# Reworking a nanobody against a thioesterase domain-containing protein

The target is a thioesterase domain-containing protein from Sphingobium, numbered from the first residue shown: MSSNRSPDGLTMLARMADAAAARAAVHIARPVHLAACDRLDIRDIGEGVATLEIWPVRQDERAITLSVFATVHPAGGGARLAASGRFTFATSSHQTREYRP

The starting binder is a nanobody, numbered the same way: QVQLQESGGGLVQPGGSLRLSCSASGSDFSRYGMGWYRQALGKQRELVANINTEGYTDYIDSVKGRFTISRDNAKNMVYLQMNSLKPEDTAVYFCNARRYSYGSGDRIHMYWGQGTQVTVSS

Every structure and binding effect described here was computed, not measured in a laboratory.

## R98→Y

R98 sits in CDR3, where the starting design's long, charged side chain lay against W55 and P56 of the target. The mutation put a tyrosine there. This variant ranked far worse, and the starting design remained the working design. The model no longer settled on a trustworthy binding pose, so there are no new contacts to read. One possible reason is that a stiff aromatic ring could not fill the space of a long, flexible chain.

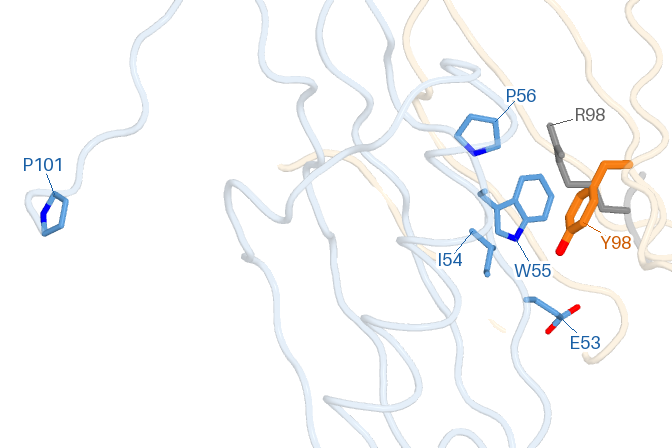
R98→Y, with the old side chain in gray, the new one in orange and target residues E53, I54, W55, P56 and P101 in blue. Throughout, dashed lines are the polar contacts of just the one model drawn; the text follows the consensus of the predictions, so the two can differ.

## G33→A with E54→D

G33, in CDR1, had only a glancing contact with the target's E53 and W55. E54, in CDR2, rested on the target's A79. Alanine adds a methyl group at the first position, while aspartate shortens the acid at the second. Together they were predicted to be severely damaging, and the working design stayed unchanged. Again no reliable pose emerged. Extra bulk at G33 or lost reach at position 54 could be responsible, but the pair cannot be separated.

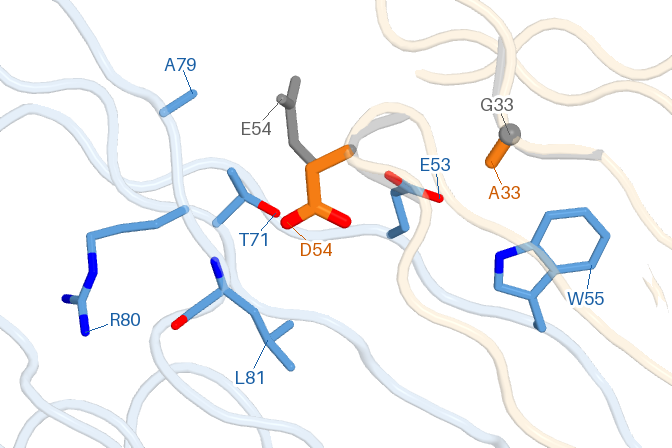
G33→A and E54→D, laid onto the earlier design's pose, near target residues E53, W55, T71, A79, R80 and L81.

## G33→N with Y59→L

Here G33 received a larger, polar side chain. Y59, in CDR2, became leucine; its contribution had been hydrogen bonds from its backbone to the target's R39 and R86. Predicted binding was far weaker, and the variant was set aside. The model found no dependable pose for it. Asparagine may have crowded the spot beside E53 and W55, though the change at Y59 could also have contributed.

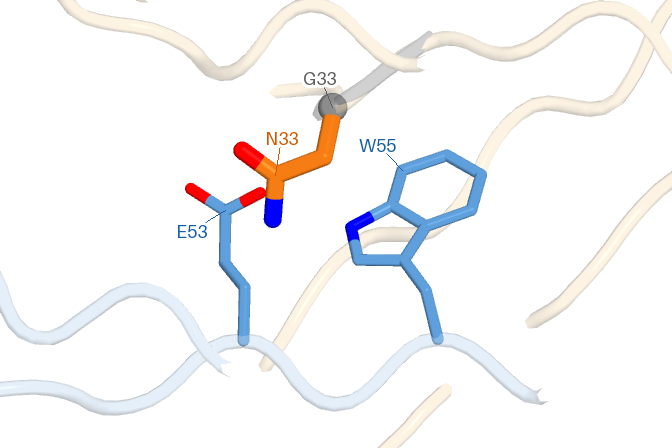
G33→N, laid onto the earlier design's pose, near target residues E53 and W55.

## N52→V with Y59→I

N52, in CDR2, touched the target's F69 and hydrogen-bonded to its T71. This variant replaced it with valine and again gave Y59 an aliphatic side chain. The pair was predicted to be tolerated, ranking about level with the working design, which was kept. V52 lost the bond to T71 but lay against F69 and E53, and the backbone of I59 kept its bond to R86 but not to R39. Greasy contact with F69 may have offset the lost polar bond.

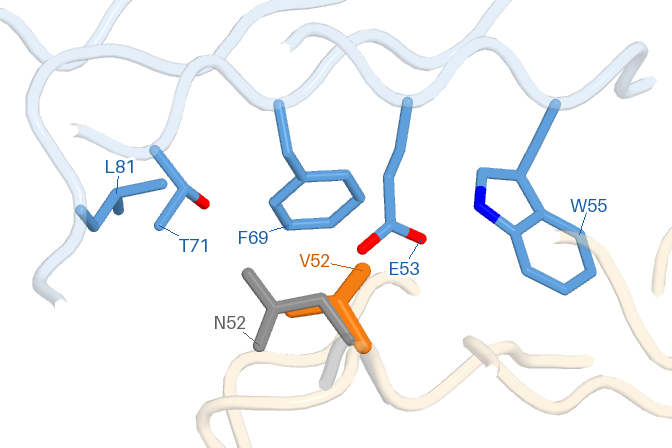
N52→V near target residues E53, W55, F69, T71 and L81.

## Y100→S

Y100, in CDR3, covered the target's E53 and I54, and its side chain hydrogen-bonded to the backbone of I54. Serine is polar too, but much smaller and without a ring. The modelled interface deteriorated badly, so the working design did not change. S100 reached only E53. New hydrogen bonds from T53, Y56 and R98 elsewhere in the binder did not rescue the ranking. The likely cause is the loss of the broad aromatic surface.

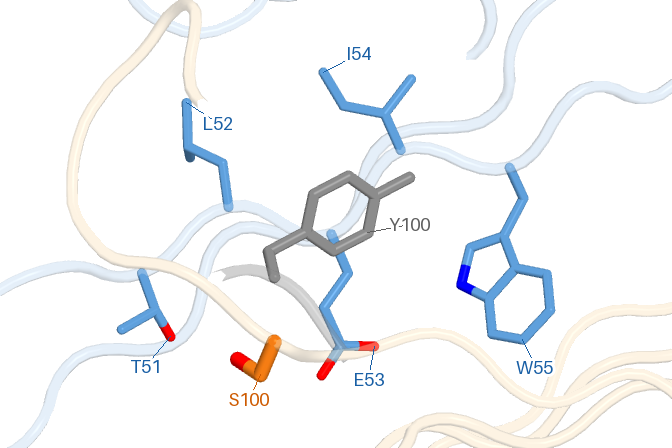
Y100→S near target residues T51, L52, E53, I54 and W55.

## E54→I

At position 54 in CDR2, the working design still had its glutamate against the target's A79. Isoleucine trades that negative charge for a branched, greasy side chain. This variant ranked better and became the new working design. The binder's I54 touched A79, R80 and L81 of the target. Nearby, N50 gained a hydrogen bond to S67 and Y56 reached F69, while Y100 gave up its contact with E53 and its bond to the backbone of the target's I54. A plausible reason is that a hydrophobic side chain suits A79 and L81 better than an acid does.

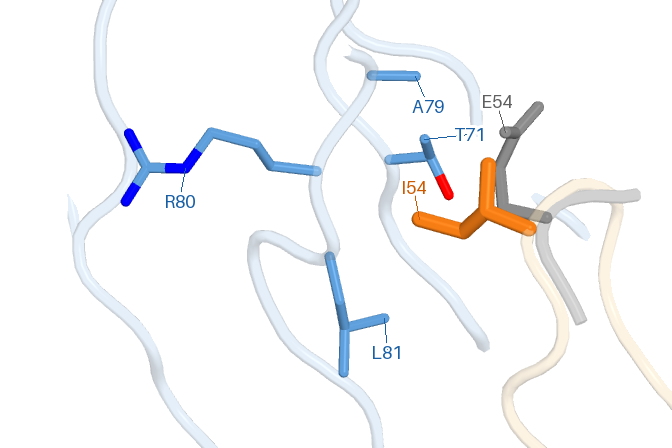
E54→I near target residues T71, A79, R80 and L81.

## G103→D

G103 is in CDR3, and its position had no steady contact with the target. Aspartate adds both a side chain and a negative charge. The ranking barely moved, and the working design was retained. D103 did not settle against the target either. Y100 regained E53 and its bond to the backbone of I54, whereas R98 lost its own bond to that backbone. The small effect fits a side chain that sits away from the target.

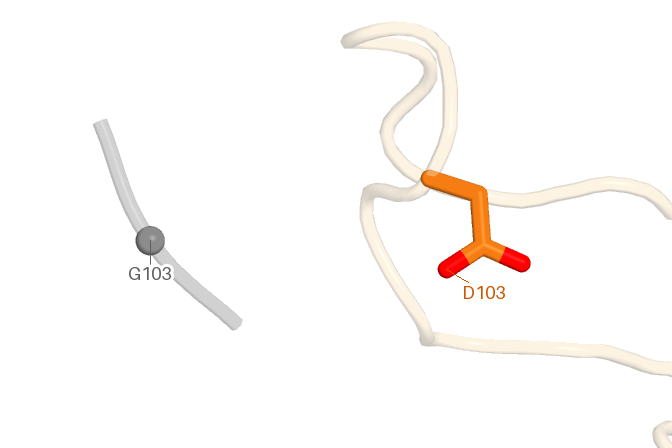
G103→D, with the old binder laid onto the new pose and no target residue close enough to draw.

## N52→E

N52 was now resting on the target's F69. Glutamate is longer and carries a negative charge. The variant was predicted to be highly damaging and was not carried forward. No convincing pose came out of the model. Since the target's own acidic E53 is close by, repulsion between like charges is a reasonable suspicion.

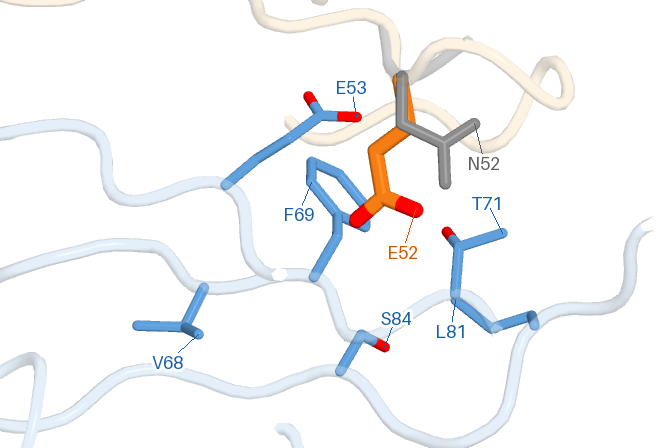
N52→E, laid onto the earlier design's pose, near target residues E53, V68, F69, T71, L81 and S84.

## T57→S

T57, in CDR2, merely grazed the target's F69. Serine keeps the hydroxyl and drops a methyl group. Predicted binding was essentially unchanged, so the working design stayed in place. S57 still grazed F69. Around it, N52 gained a hydrogen bond to T71, while N50 and D58 lost theirs to S67. So small a change at a lightly used position would be expected to matter little.

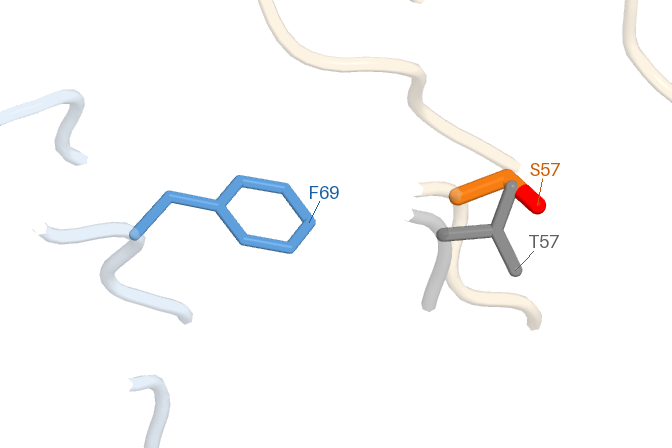
T57→S near target residue F69.

## R98→K

In the working design, R98 lay against the target's W55 and its side chain hydrogen-bonded to the backbone of I54. Lysine preserves the positive charge and much of the length. Even so, the variant ranked far worse and was dropped. K98 kept W55 but lost the bond to I54. Y100 regained its contacts with E53 and I54, while Q44, N50 and T53 each lost a hydrogen bond to the target. These contacts do not clearly explain so large a drop.

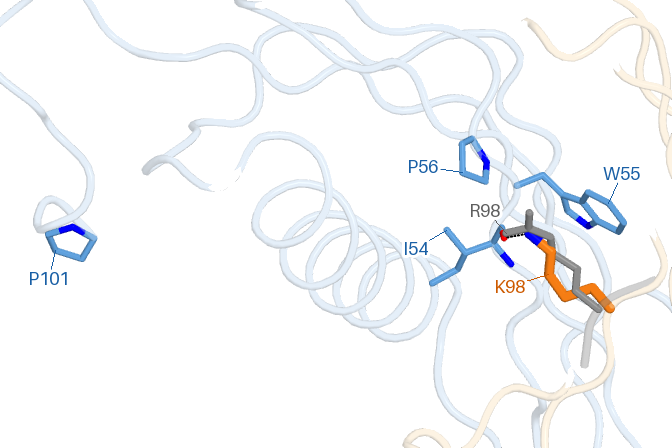
R98→K near target residues I54, W55, P56 and P101.

## R98→Q

The same arginine was next replaced by glutamine, which is flexible and polar but uncharged. It was predicted to be tolerated, at about the level of the working design, which was kept. Q98 stayed on the target's W55 and, like K98, lost the bond to the backbone of I54, so that loss alone is a poor explanation for lysine's result. Y100 regained E53 and its bond to I54, while Y37 came away from W55. A positive charge at position 98 does not seem essential.

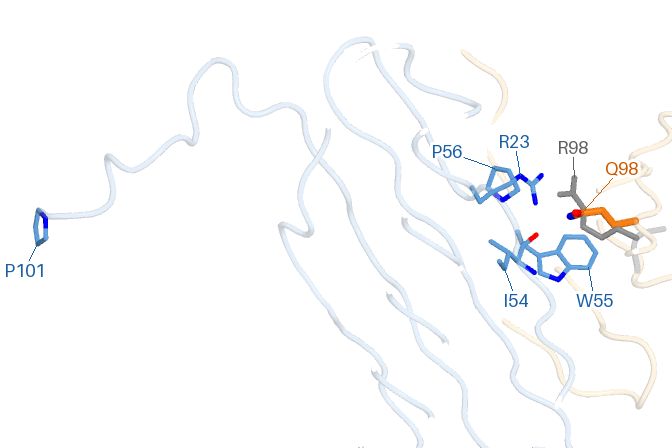
R98→Q near target residues R23, I54, W55, P56 and P101.

## T57→Y

T57 returned, this time exchanged for a large aromatic residue. Its contact with the target's F69 had been slight. Predicted binding was weaker, and the working design stood. Y57 still only grazed F69, so the added ring bought no real contact. N50 and D58 lost their hydrogen bonds to S67, but T57→S had lost them as well without a penalty. The extra bulk may simply fit poorly here.

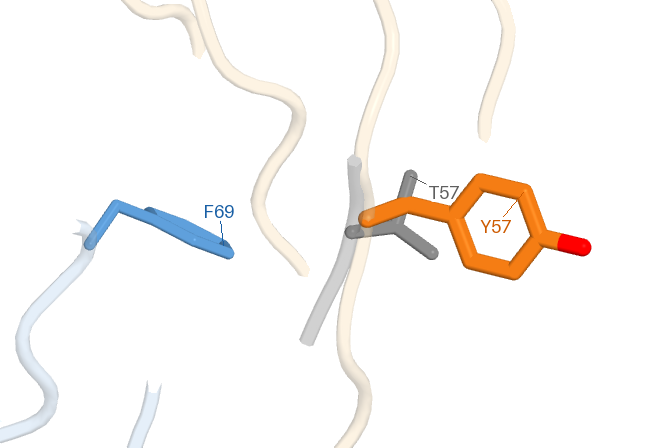
T57→Y near target residue F69.

## Y100→F with D106→N

Y100 was in contact with the target's I54, while D106, also in CDR3, had no steady partner. Phenylalanine keeps the ring and removes the hydroxyl; asparagine removes a negative charge. The modelled interface improved, and this pair became the working design. F100 covered L52, E53 and I54, while N106 still touched nothing steadily. N52 also gained a hydrogen bond to T71, and the backbone of G103 paired with that of A50. A fully greasy ring may suit L52 and I54, but D106→N was never tested alone, so the credit remains shared.

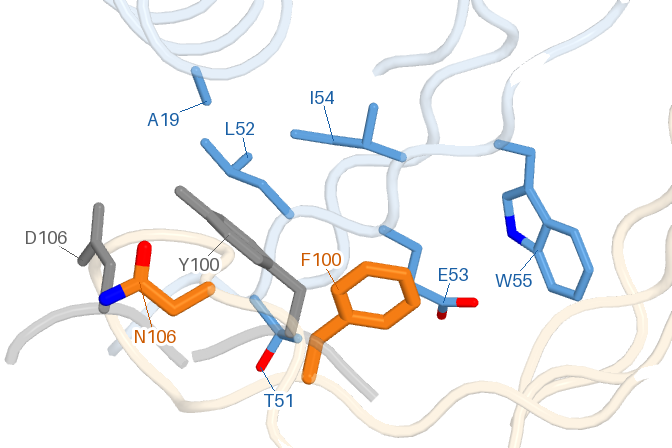
Y100→F and D106→N near target residues A19, T51, L52, E53, I54 and W55.

## F100→V with Y102→F

F100 lay across the target's L52, E53 and I54, and its CDR3 neighbor Y102 sat against V49 and H73. Valine removes the ring from the first, and phenylalanine removes the hydroxyl from the second. The pair ranked far worse, leaving the working design as it was. V100 scarcely met E53, while F102 still found T51 and H73. That points toward the shrunken side chain at position 100, without proving it.

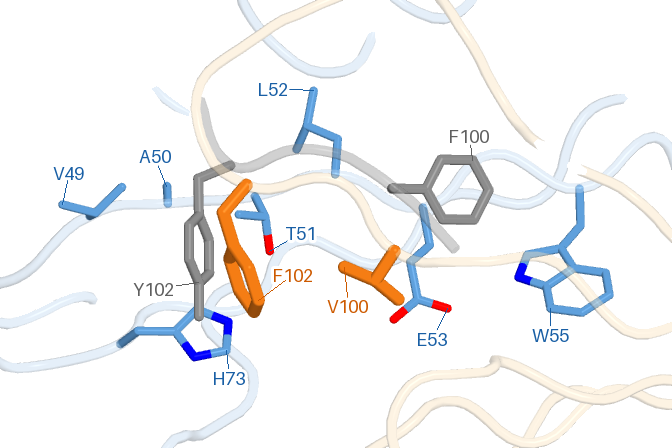
F100→V and Y102→F near target residues V49, A50, T51, L52, E53, W55 and H73.

## R98→K with F100→I

This variant combined lysine at position 98, where arginine had been touching the target's W55, with isoleucine in place of F100. Predicted binding was much weaker, and neither mutation was kept. K98 held W55 and hydrogen-bonded to the backbone of I54, but it also came near the positively charged R23. I100 touched only E53. Lysine had already fared badly by itself, so it may explain much of the drop; the effect of isoleucine cannot be isolated.

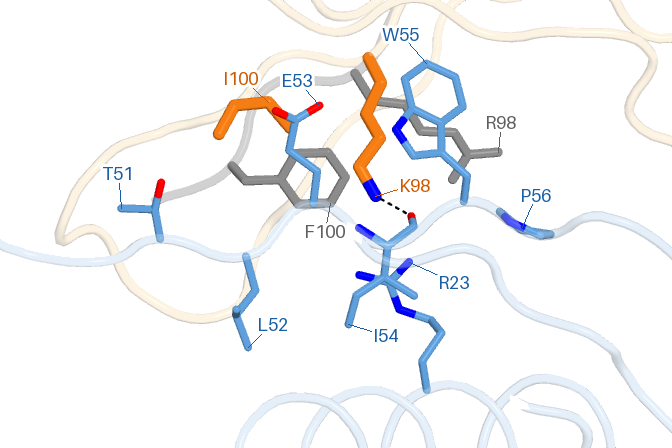
R98→K and F100→I near target residues R23, T51, L52, E53, I54, W55 and P56.

## R98→W

R98, still against the target's W55, was replaced by the largest aromatic side chain. The change was predicted to be severely damaging, and the arginine stayed. W98 did lie on both E53 and W55, but Y37 lost W55, and N50 and N52 lost their hydrogen bonds to S67 and T71. The wide, rigid ring may have upset its surroundings, though the contacts do not fully account for the size of the drop.

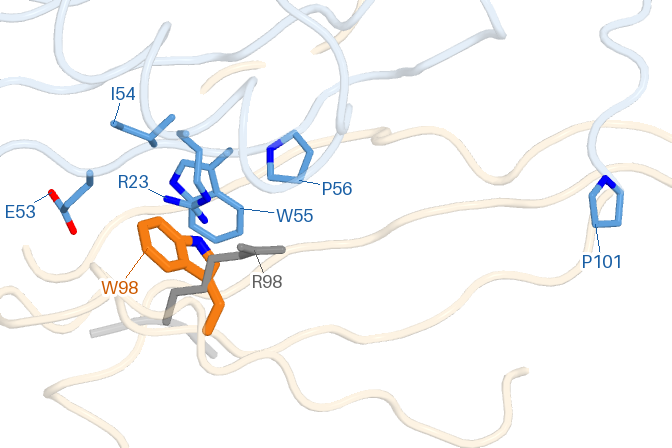
R98→W near target residues R23, E53, I54, W55, P56 and P101.

## I54→W

The binder's I54 nestled against T71, A79 and R80 of the target. Tryptophan is also hydrophobic, but far larger. The variant ranked far worse and was not adopted. W54 spread over T51, E53, T71, H73 and A79. Meanwhile Y56 lost F69, F100 lost L52, and N50 lost its bond to S67. The bulky ring probably gained its own contacts at its neighbors' expense.

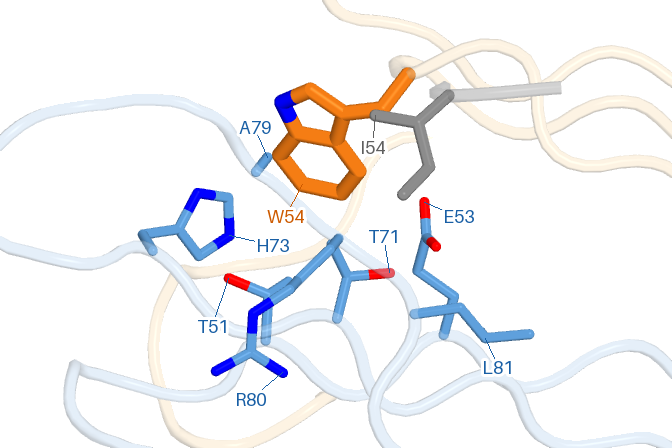
I54→W near target residues T51, E53, T71, H73, A79, R80 and L81.

## Y56→M

Y56, in CDR2, touched the target's R43, F69 and L81 and also hydrogen-bonded to R43. Methionine is flexible and greasy, with neither ring nor hydroxyl. Predicted binding weakened, and the working design kept its tyrosine. M56 remained on F69 and L81 but lost R43 altogether. Losing that polar and aromatic partner for R43 is the likeliest reason.

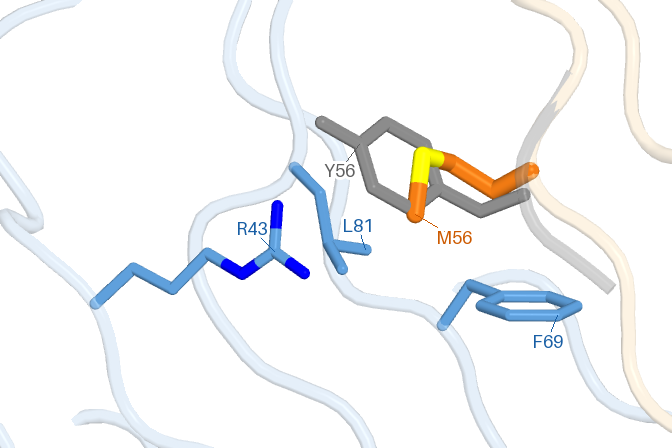
Y56→M near target residues R43, F69 and L81.

## The best design overall

The best design carries E54→I, Y100→F and D106→N, and is predicted to bind far more strongly than the start: QVQLQESGGGLVQPGGSLRLSCSASGSDFSRYGMGWYRQALGKQRELVANINTIGYTDYIDSVKGRFTISRDNAKNMVYLQMNSLKPEDTAVYFCNARRFSYGSGNRIHMYWGQGTQVTVSS

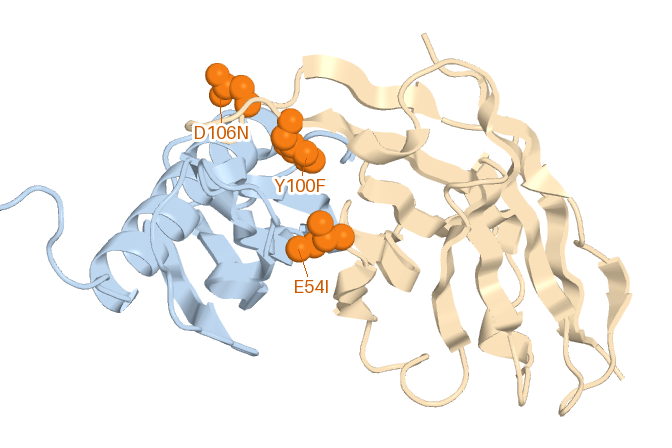
The whole final complex, with the target in pale blue, the binder in pale orange and the side chains that differ from the start as orange spheres.

## What this target wants from a binder

The predictions favor a large aromatic side chain at position 100, over the target's L52, E53 and I54. Serine did badly there, and valine and isoleucine appeared only in pairs that failed. Phenylalanine came out ahead of tyrosine, though alongside D106→N.

Position 98, against W55, favors arginine, with glutamine about as good. Lysine, tyrosine and tryptophan are best avoided, so neither positive charge nor aromatic surface is enough.

In CDR2, position 54 favors a mid-sized greasy side chain near A79; tryptophan was too much. Position 52 suits asparagine, and valine was tolerated alongside Y59→I, but an acid near E53 is a risk. Position 56 favors tyrosine, which serves R43 as well as F69 and L81. Position 57 is best kept small.

G33 is probably best left as glycine, since both replacements failed, though each had a partner mutation. Y59 works through its backbone, and isoleucine was tolerated there in a pair.

Other contacts were never tested by mutation. D58 and D61 form salt bridges with the target's arginines, so keeping those acids is sensible. Y37, Q44, R45, L47 and W112 line the edge around W55, V57, Y99 and P101, and are also reasonable to preserve.